# Nanobody substitutions against a single-stranded DNA binding protein

An exposed phenylalanine, with tyrosines and arginines on the strands around it, marks the site examined here on the single-stranded DNA binding protein from Galaxauraceae. The binder is a 112-residue nanobody. All structures and outcomes come from computation rather than measurement.

Target sequence: MNIYFFTVQIATWPRKRISSKGQIYTSCFMKIPNPKKGRSCDYIYSVSTAETGENIIHLYNKGDYLIIEGQIQLSKKTKKLQLNIVKDHPLILN

Starting binder: EVQLVESGGGLVQAGGSLRLSCVASGITLRDSALAWYRQPPGNERDWVATIVGEETLYADSVKGRFTVSRDNAKNTLYLQMNSLEPEDTATYYCWDIDNDIWGQGTLVTVSS

This is the structural model for those sequences.
Amino acid sequence: MNIYFFTVQIATWPRKRISSKGQIYTSCFMKIPNPKKGRSCDYIYSVSTAETGENIIHLYNKGDYLIIEGQIQLSKKTKKLQLNIVKDHPLILN
Amino acid sequence: EVQLVESGGGLVQAGGSLRLSCVASGITLRDSALAWYRQPPGNERDWVATIVGEETLYADSVKGRFTVSRDNAKNTLYLQMNSLEPEDTATYYCWDIDNDIWGQGTLVTVSS
Repeated sequence: MNIYFFTVQIATWPRKRISSKGQIYTSCFMKIPNPKKGRSCDYIYSVSTAETGENIIHLYNKGDYLIIEGQIQLSKKTKKLQLNIVKDHPLILN
Repeated sequence: EVQLVESGGGLVQAGGSLRLSCVASGITLRDSALAWYRQPPGNERDWVATIVGEETLYADSVKGRFTVSRDNAKNTLYLQMNSLEPEDTATYYCWDIDNDIWGQGTLVTVSS
């Protein structure tokens, strides 16, 4: 099992996309902290589908923070780093 | 077939400017998330800039010096590089992130 919890900030407006196989997905860049580097944050391309994809496209705005359950996928060939989101949890701050 | 082709690379003196182009054929760039990456000699590929819609993101090392843009009518992604430094020497690649398609790269050499 390699699904983890991440606190992320939506860095670009979420967009509904259709893959070459016809699968509907939501994409946006997420900003995550990178404590191992001197940089303050890293951006990661994120994808989500089904109910989670609908939640992200419709219930959140750019700049919103949320907790997600997901996995980081790295292609060894291209070095592409992608966050696959399986579940969203709004971060409710009063 | 689907292709991304970079051009505009070459030899330039430190402090100079170059504009790179990435022309797409077989796909449209209009709605894609697009990026520039670079690979310095003997090093790994590093992120440079991303454009999605009207939004842009830049690596700290190029912020204020480089500008990414897109011309939808020409189906072309651009990277304007100003105040070039020898450390900017690299092969520059364009990437259609949504479709996971890379160009073959264009070499930029910045001499002191």

Numbering runs sequentially along each chain, not by an antibody scheme. Each trial alters the template, meaning the best binder so far.

In the starting model, binder T50 and L57 in CDR2 and I97 in CDR3 gather around target F29, while binder W47 and L57 rest against target Y43. Salt bridges link binder E55 to target K62, and binder D98 to target R15 and R17.

## 1. Positions 33 and 98

With A to L at position 33 and D to Y at position 98, the complex is predicted to be much looser than with the template. Binder A33 in CDR1 only grazes target R15 and F29, while D98 pairs with target R15 and R17 and hydrogen-bonds to Y45. The variant cannot be placed reliably. Lost charge pairing or crowding could be responsible, and the trial does not separate them.

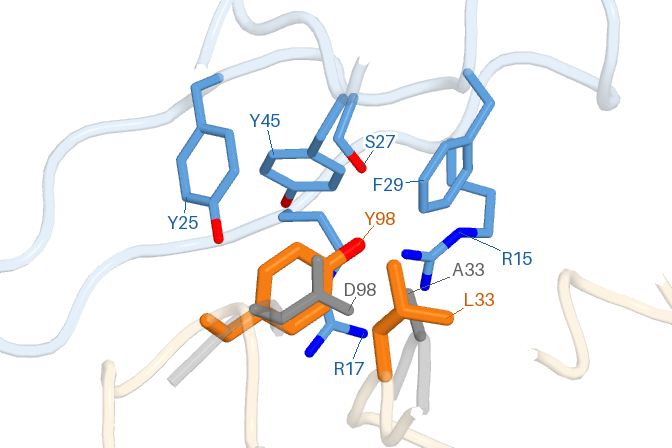
A to L at position 33 and D to Y at position 98, overlaid on the earlier pose, with old side chains gray, new ones orange and target residues including R15, R17, F29 and Y45 blue. Throughout, dashed lines are the polar contacts of just the one model drawn; some don't hold up in repeat predictions, and the text doesn't count them.

## 2. Positions 52 and 97

For target binding, V to Y at position 52 with I to F at position 97 is predicted to be beneficial. Binder V52 touches target T12 and R15, whereas the tyrosine lies against R15, C28 and F29 and hydrogen-bonds to S27. Binder F97 keeps the isoleucine's contacts with target F29 and Y45 but loses its backbone hydrogen bond to K80.

Elsewhere, binder A33 settles against target Y45 and binder D98 gains a hydrogen bond to target Y25, while binder D31 and D98 lose their polar links to target R15. Larger rings plausibly cover this aromatic surface better, though neither substitution is isolated here. Both are carried forward.

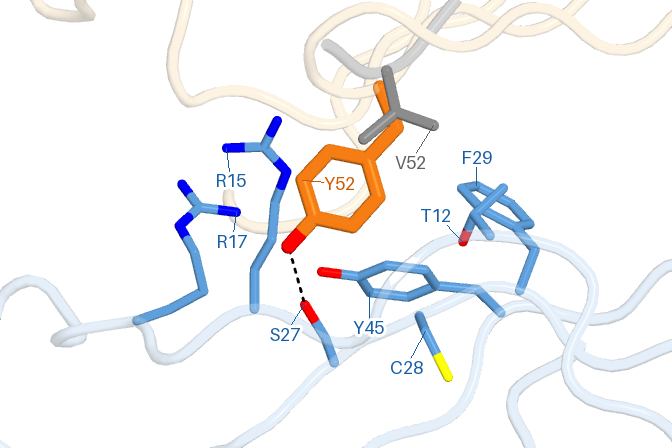
V to Y at position 52, with target T12, R15, S27, C28 and F29.

## 3. Position 57

L to E at position 57 is classed as strongly affinity-lowering in the prediction. Binder L57 sits against target T12, F29 and Y43, and with glutamate no dependable binding arrangement emerges. A carboxylate probably pays heavily for shedding water on this largely nonpolar patch.

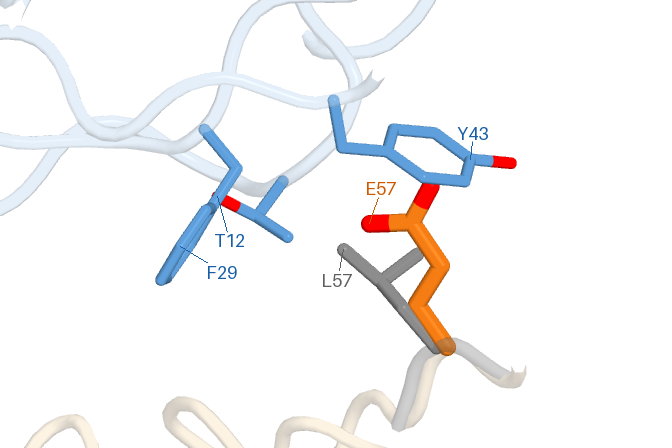
L to E at position 57, overlaid on the earlier pose, with target T12, F29 and Y43.

## 4. Positions 57 and 100

With L to A at position 57 and D to K at position 100, predicted affinity is far lower than the template's. The binder docks differently, with A57 meeting target I18 instead of T12, F29 and Y43. In CDR3, binder D100 touches and hydrogen-bonds to target T78, but the lysine finds no lasting partner. Either loss might unseat the original pose.

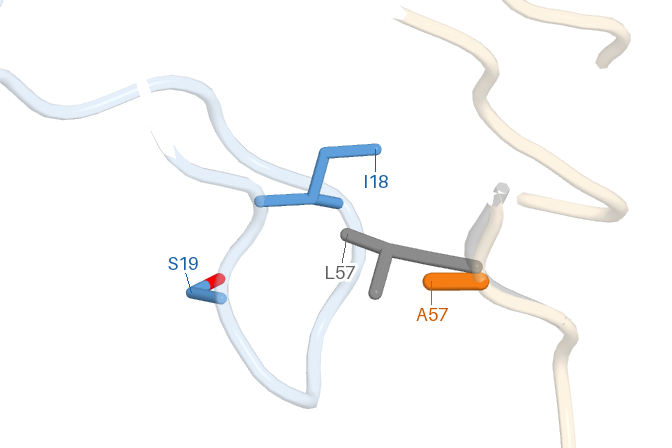
L to A at position 57, with the old binder overlaid on the new pose, beside target I18 and S19.

## 5. Position 52

The binder bearing Y to L at position 52 is expected to form a much looser complex than the template. Leucine still contacts target R15, C28 and F29, and binder Y37 gains contact with target T78, but the hydrogen bond to target S27 disappears. Nonpolar contact alone appears insufficient, which points to the tyrosine's hydroxyl, its flat ring or both.

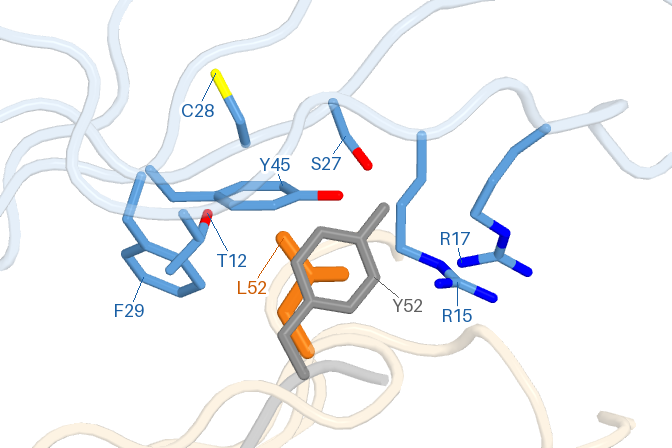
Y to L at position 52, with target R15, S27, C28 and F29.

## 6. Position 53

As far as binding goes, G to L at position 53 is modelled as detrimental. This CDR2 glycine only brushes target R15, and leucine makes fuller contact with it, so the contacts do not explain the decline. The loop may need the backbone freedom of glycine.

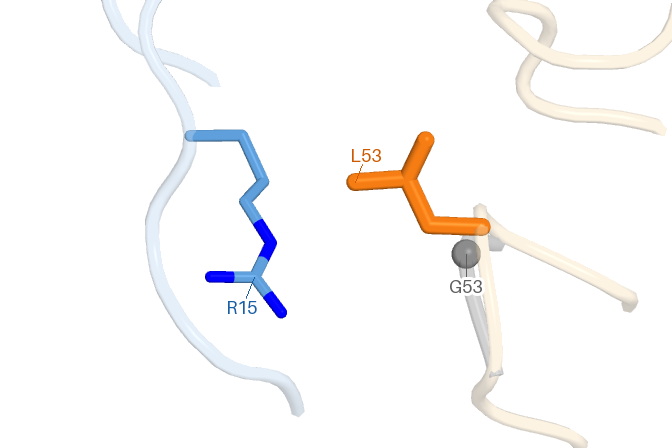
G to L at position 53, with target R15.

## 7. Positions 50 and 57

The variant with T to A at position 50 and L to D at position 57 is predicted to be sharply affinity-lowering. Both original residues touch target F29, with binder L57 also reaching target T12 and Y43, and the variant has no well-defined pose. An acid at position 57 may suffice to explain this, as in trial 3, so the alanine's effect is unknown.

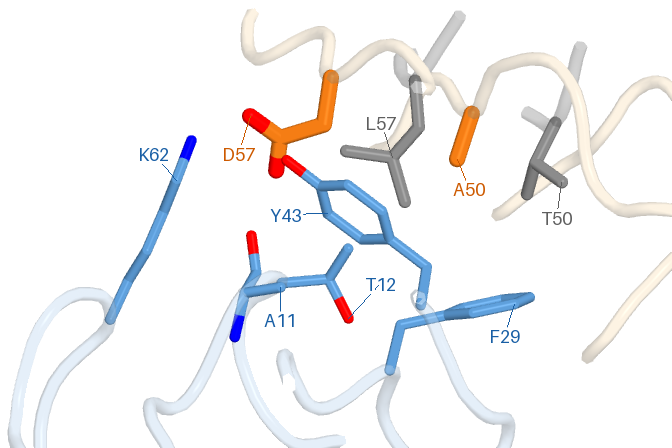
T to A at position 50 and L to D at position 57, with target T12, F29 and Y43.

## 8. Positions 52 and 98

Y to K at position 52 with D to N at position 98 gives far lower computed affinity than the template. No trustworthy pose results. Lysine removes the ring lying against target R15, C28 and F29, and asparagine removes the charge that pairs with target R17. Both make the binder more positive beside target arginines, which is probably unfavorable.

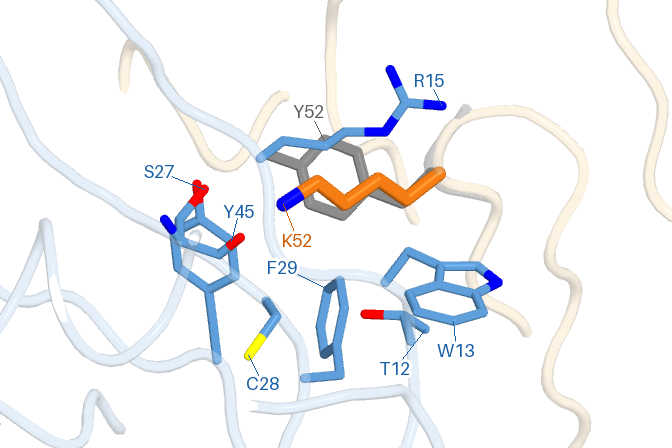
Y to K at position 52, overlaid on the earlier pose, with target R15, S27, C28 and F29.

## 9. Position 54

With E to Q at position 54, the complex is predicted to be about as tight as with the template. Binder E54 in CDR2 makes only glancing contact with target R15, and glutamine makes no consistent contact. The charge seems to contribute little, and the template is retained.

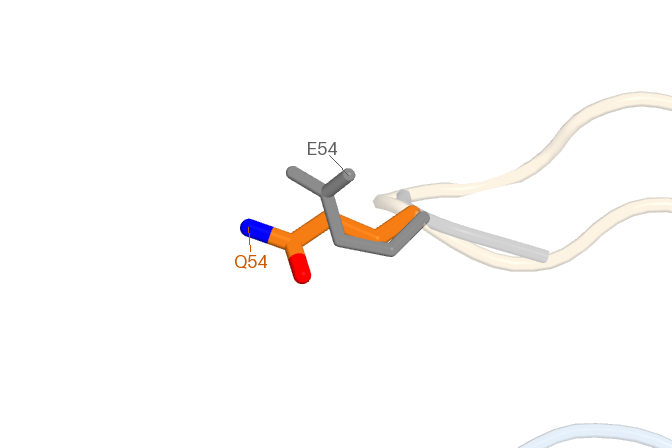
E to Q at position 54, with no target residue near enough to draw.

## 10. Positions 52 and 57

For target binding, Y to F at position 52 with L to N at position 57 is predicted to be highly detrimental. Phenylalanine lacks the hydroxyl available to target S27, and asparagine puts a polar amide where leucine meets target T12, F29 and Y43. The variant's placement is uncertain, and the paired change leaves the hydroxyl's own value unresolved.

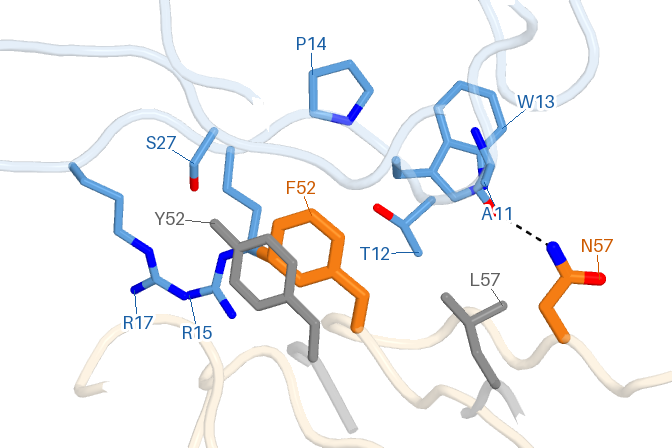
Y to F at position 52 and L to N at position 57, with target T12, R15, R17 and S27.

## 11. Position 57

L to R at position 57 is modelled as strongly affinity-lowering. Arginine keeps contact with target Y43 but gives up T12 and F29, and binder W47 also parts from target Y43. Binder D31 gains a salt bridge to target R15, and binder Y52 gains contact with target T12 and a hydrogen bond to the S27 backbone, without compensating. Since either charge fares badly at position 57, the patch appears to prefer a nonpolar side chain.

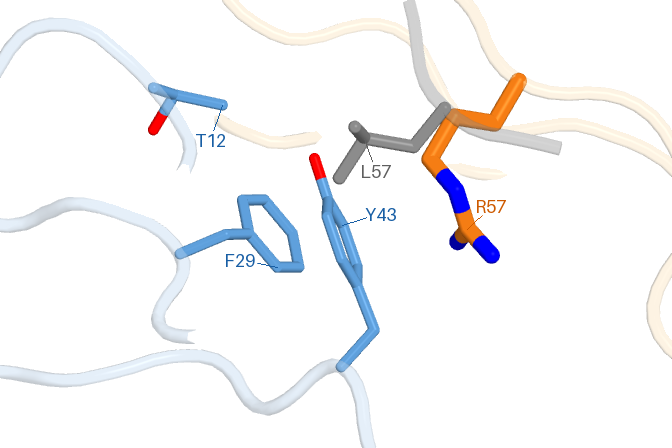
L to R at position 57, with target T12, F29 and Y43.

## 12. Position 50

With T to I at position 50, predicted affinity is higher than the template's. Both side chains rest against target F29, so no new partner accounts for the gain. Isoleucine keeps threonine's branched shape but replaces the hydroxyl with hydrocarbon, which probably suits the phenyl ring better. The substitution joins the template.

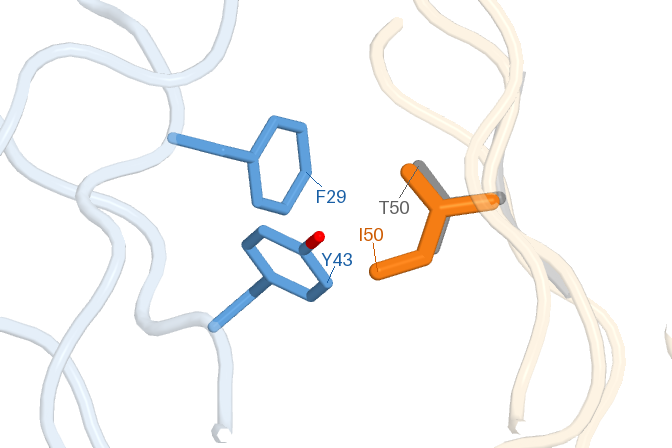
T to I at position 50, with target F29 and Y43.

## 13. Positions 31 and 52

The binder bearing D to T at position 31 and Y to R at position 52 is expected to form a far looser complex. In the current template, binder D31 bonds to target R17 through its backbone, and binder Y52 hydrogen-bonds to target R17 as well as S27. The variant yields no convincing pose. Threonine could in principle keep a backbone bond, so repulsion between the new arginine and target R15 and R17 is a plausible but unproven cause.

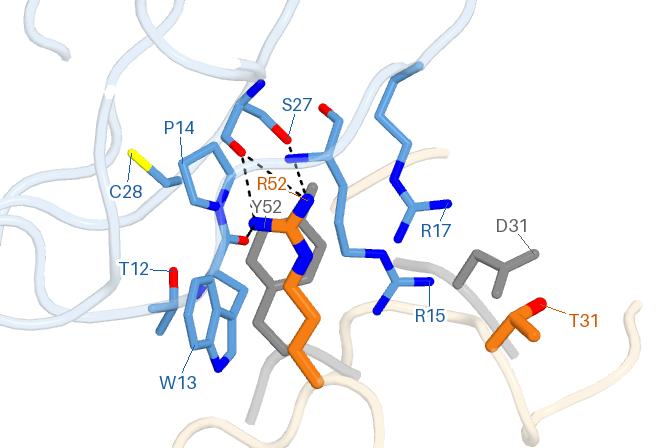
D to T at position 31 and Y to R at position 52, with target R15, R17, S27 and C28.

## 14. Position 98

As far as binding goes, D to E at position 98 is computed to be detrimental. Glutamate keeps the salt bridge to target R17 and the hydrogen bond to Y25, but no longer touches or bonds to Y45. Binder Y37 loses target K80, and binder Y52 loses its bond to target R17. New hydrogen bonds, from binder Y52 to the target S27 backbone and from the binder F97 backbone to target K80, do not make up the difference. With charge unchanged, side-chain length seems to matter.

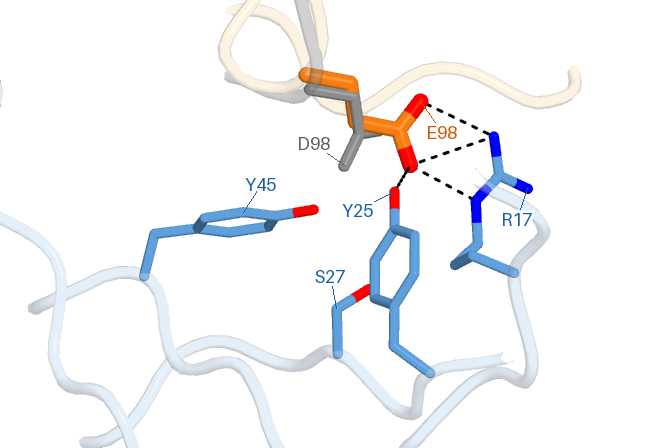
D to E at position 98, with target R17, Y25, S27 and Y45.

## 15. Position 97

F to W at position 97 is classed as strongly affinity-lowering in the prediction. Tryptophan retains target F29 and Y45 and adds contact and a backbone hydrogen bond with K80. However, hydrogen bonds vanish between binder Y37 and target K80, binder D100 and target S75, and binder W102 and the target T78 backbone. The bulkier ring may displace this neighboring polar network.

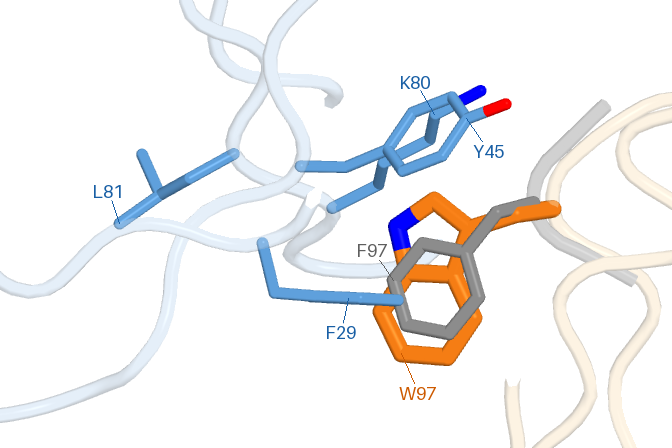
F to W at position 97, with target F29, Y45, K80 and L81.

## 16. Positions 32 and 97

S to G at position 32 with F to Y at position 97 gives predicted affinity similar to the template's. Binder position 32 only skims target R17 in either form, and tyrosine meets target F29 and Y45 as phenylalanine does. Binder Y52 gains packing against target S27 and a hydrogen bond to its backbone. The added hydroxyl appears tolerated in this pairing, but neither substitution is carried forward.

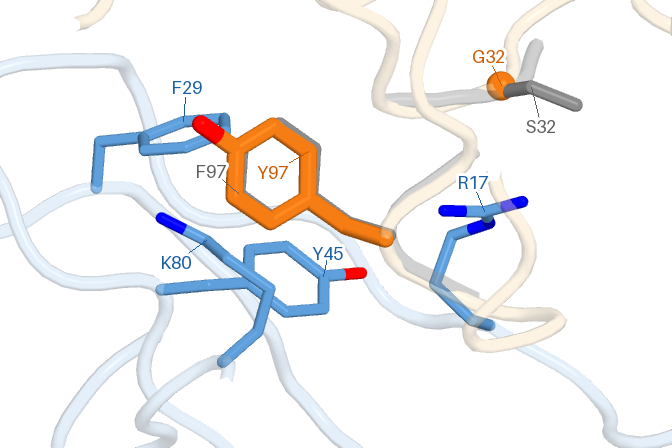
S to G at position 32 and F to Y at position 97, with target R17, F29, Y45 and K80.

## 17. Position 52

With Y to L at position 52, now alongside binder I50, the complex is predicted to be much looser than with the template. Leucine cannot reproduce the tyrosine's hydrogen bonds to target R17 and S27, and this time no reliable pose is found. Isoleucine at position 50 apparently does not make the tyrosine dispensable.

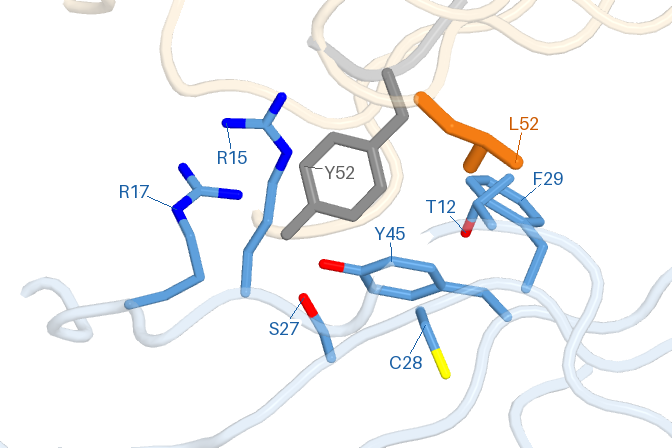
Y to L at position 52, overlaid on the earlier pose, with target R15, R17, S27, C28 and F29.

## 18. Position 54

For target binding, E to D at position 54 is predicted to be neutral. Binder E54 has no persistent contact in this template, and aspartate only just reaches target R15. As in trial 9, the position appears peripheral, and the template is unchanged.

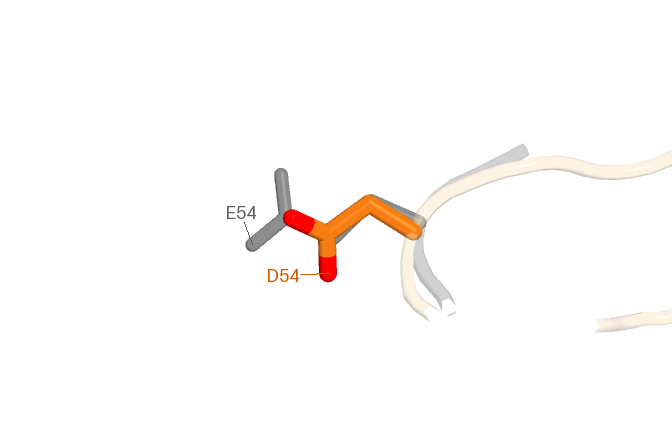
E to D at position 54, with no target residue near enough to draw.

## The resulting design

The best design comes from trial 12 and carries T to I at position 50, V to Y at position 52 and I to F at position 97. It is predicted to bind better than the starting binder, and its interface is modelled with moderate confidence.

Final binder: EVQLVESGGGLVQAGGSLRLSCVASGITLRDSALAWYRQPPGNERDWVAIIYGEETLYADSVKGRFTVSRDNAKNTLYLQMNSLEPEDTATYYCWDFDNDIWGQGTLVTVSS

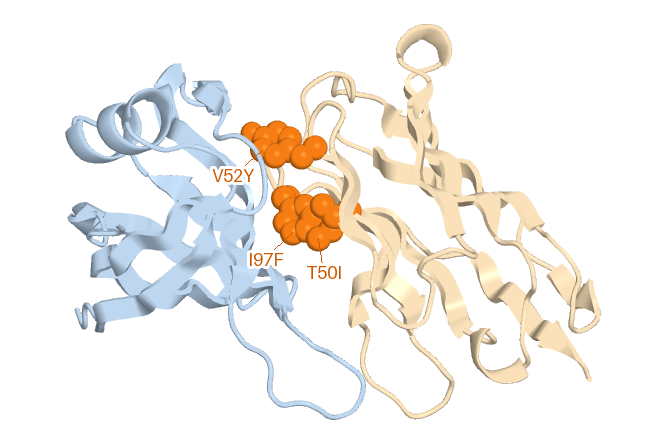
The whole final complex, with the target pale blue, the binder pale orange and the side chains that differ from the start as orange spheres.

## What this target wants from a binder

The predictions favor nonpolar cover for target F29, Y43 and Y45. Binder I50 meets target F29, binder A33 and F97 span target F29 and Y45, and binder W47 and L57 lie against target Y43. Isoleucine is preferred to threonine at position 50, and leucine to every alternative tried at 57. Position 97 suits a single ring, with tyrosine apparently tolerated.

Around this center, they favor precisely fitted polar groups. Tyrosine at binder position 52 combines packing with hydrogen bonds to target R17 and S27, and a short acid at position 98 engages target R17, Y25 and Y45. The model also pairs binder E55 with target K62 and sets binder Y37, W95, D100 and W102 along the target stretch bearing S75, T78 and K80, although none of these is tested alone.

The predictions disfavor charge at binder position 57, leucine at 52 or 53, tryptophan at 97 and a longer acid at 98. Positive residues at position 52 also look risky, though they appear only in paired substitutions. Position 54 accepts conservative changes without predicted gain.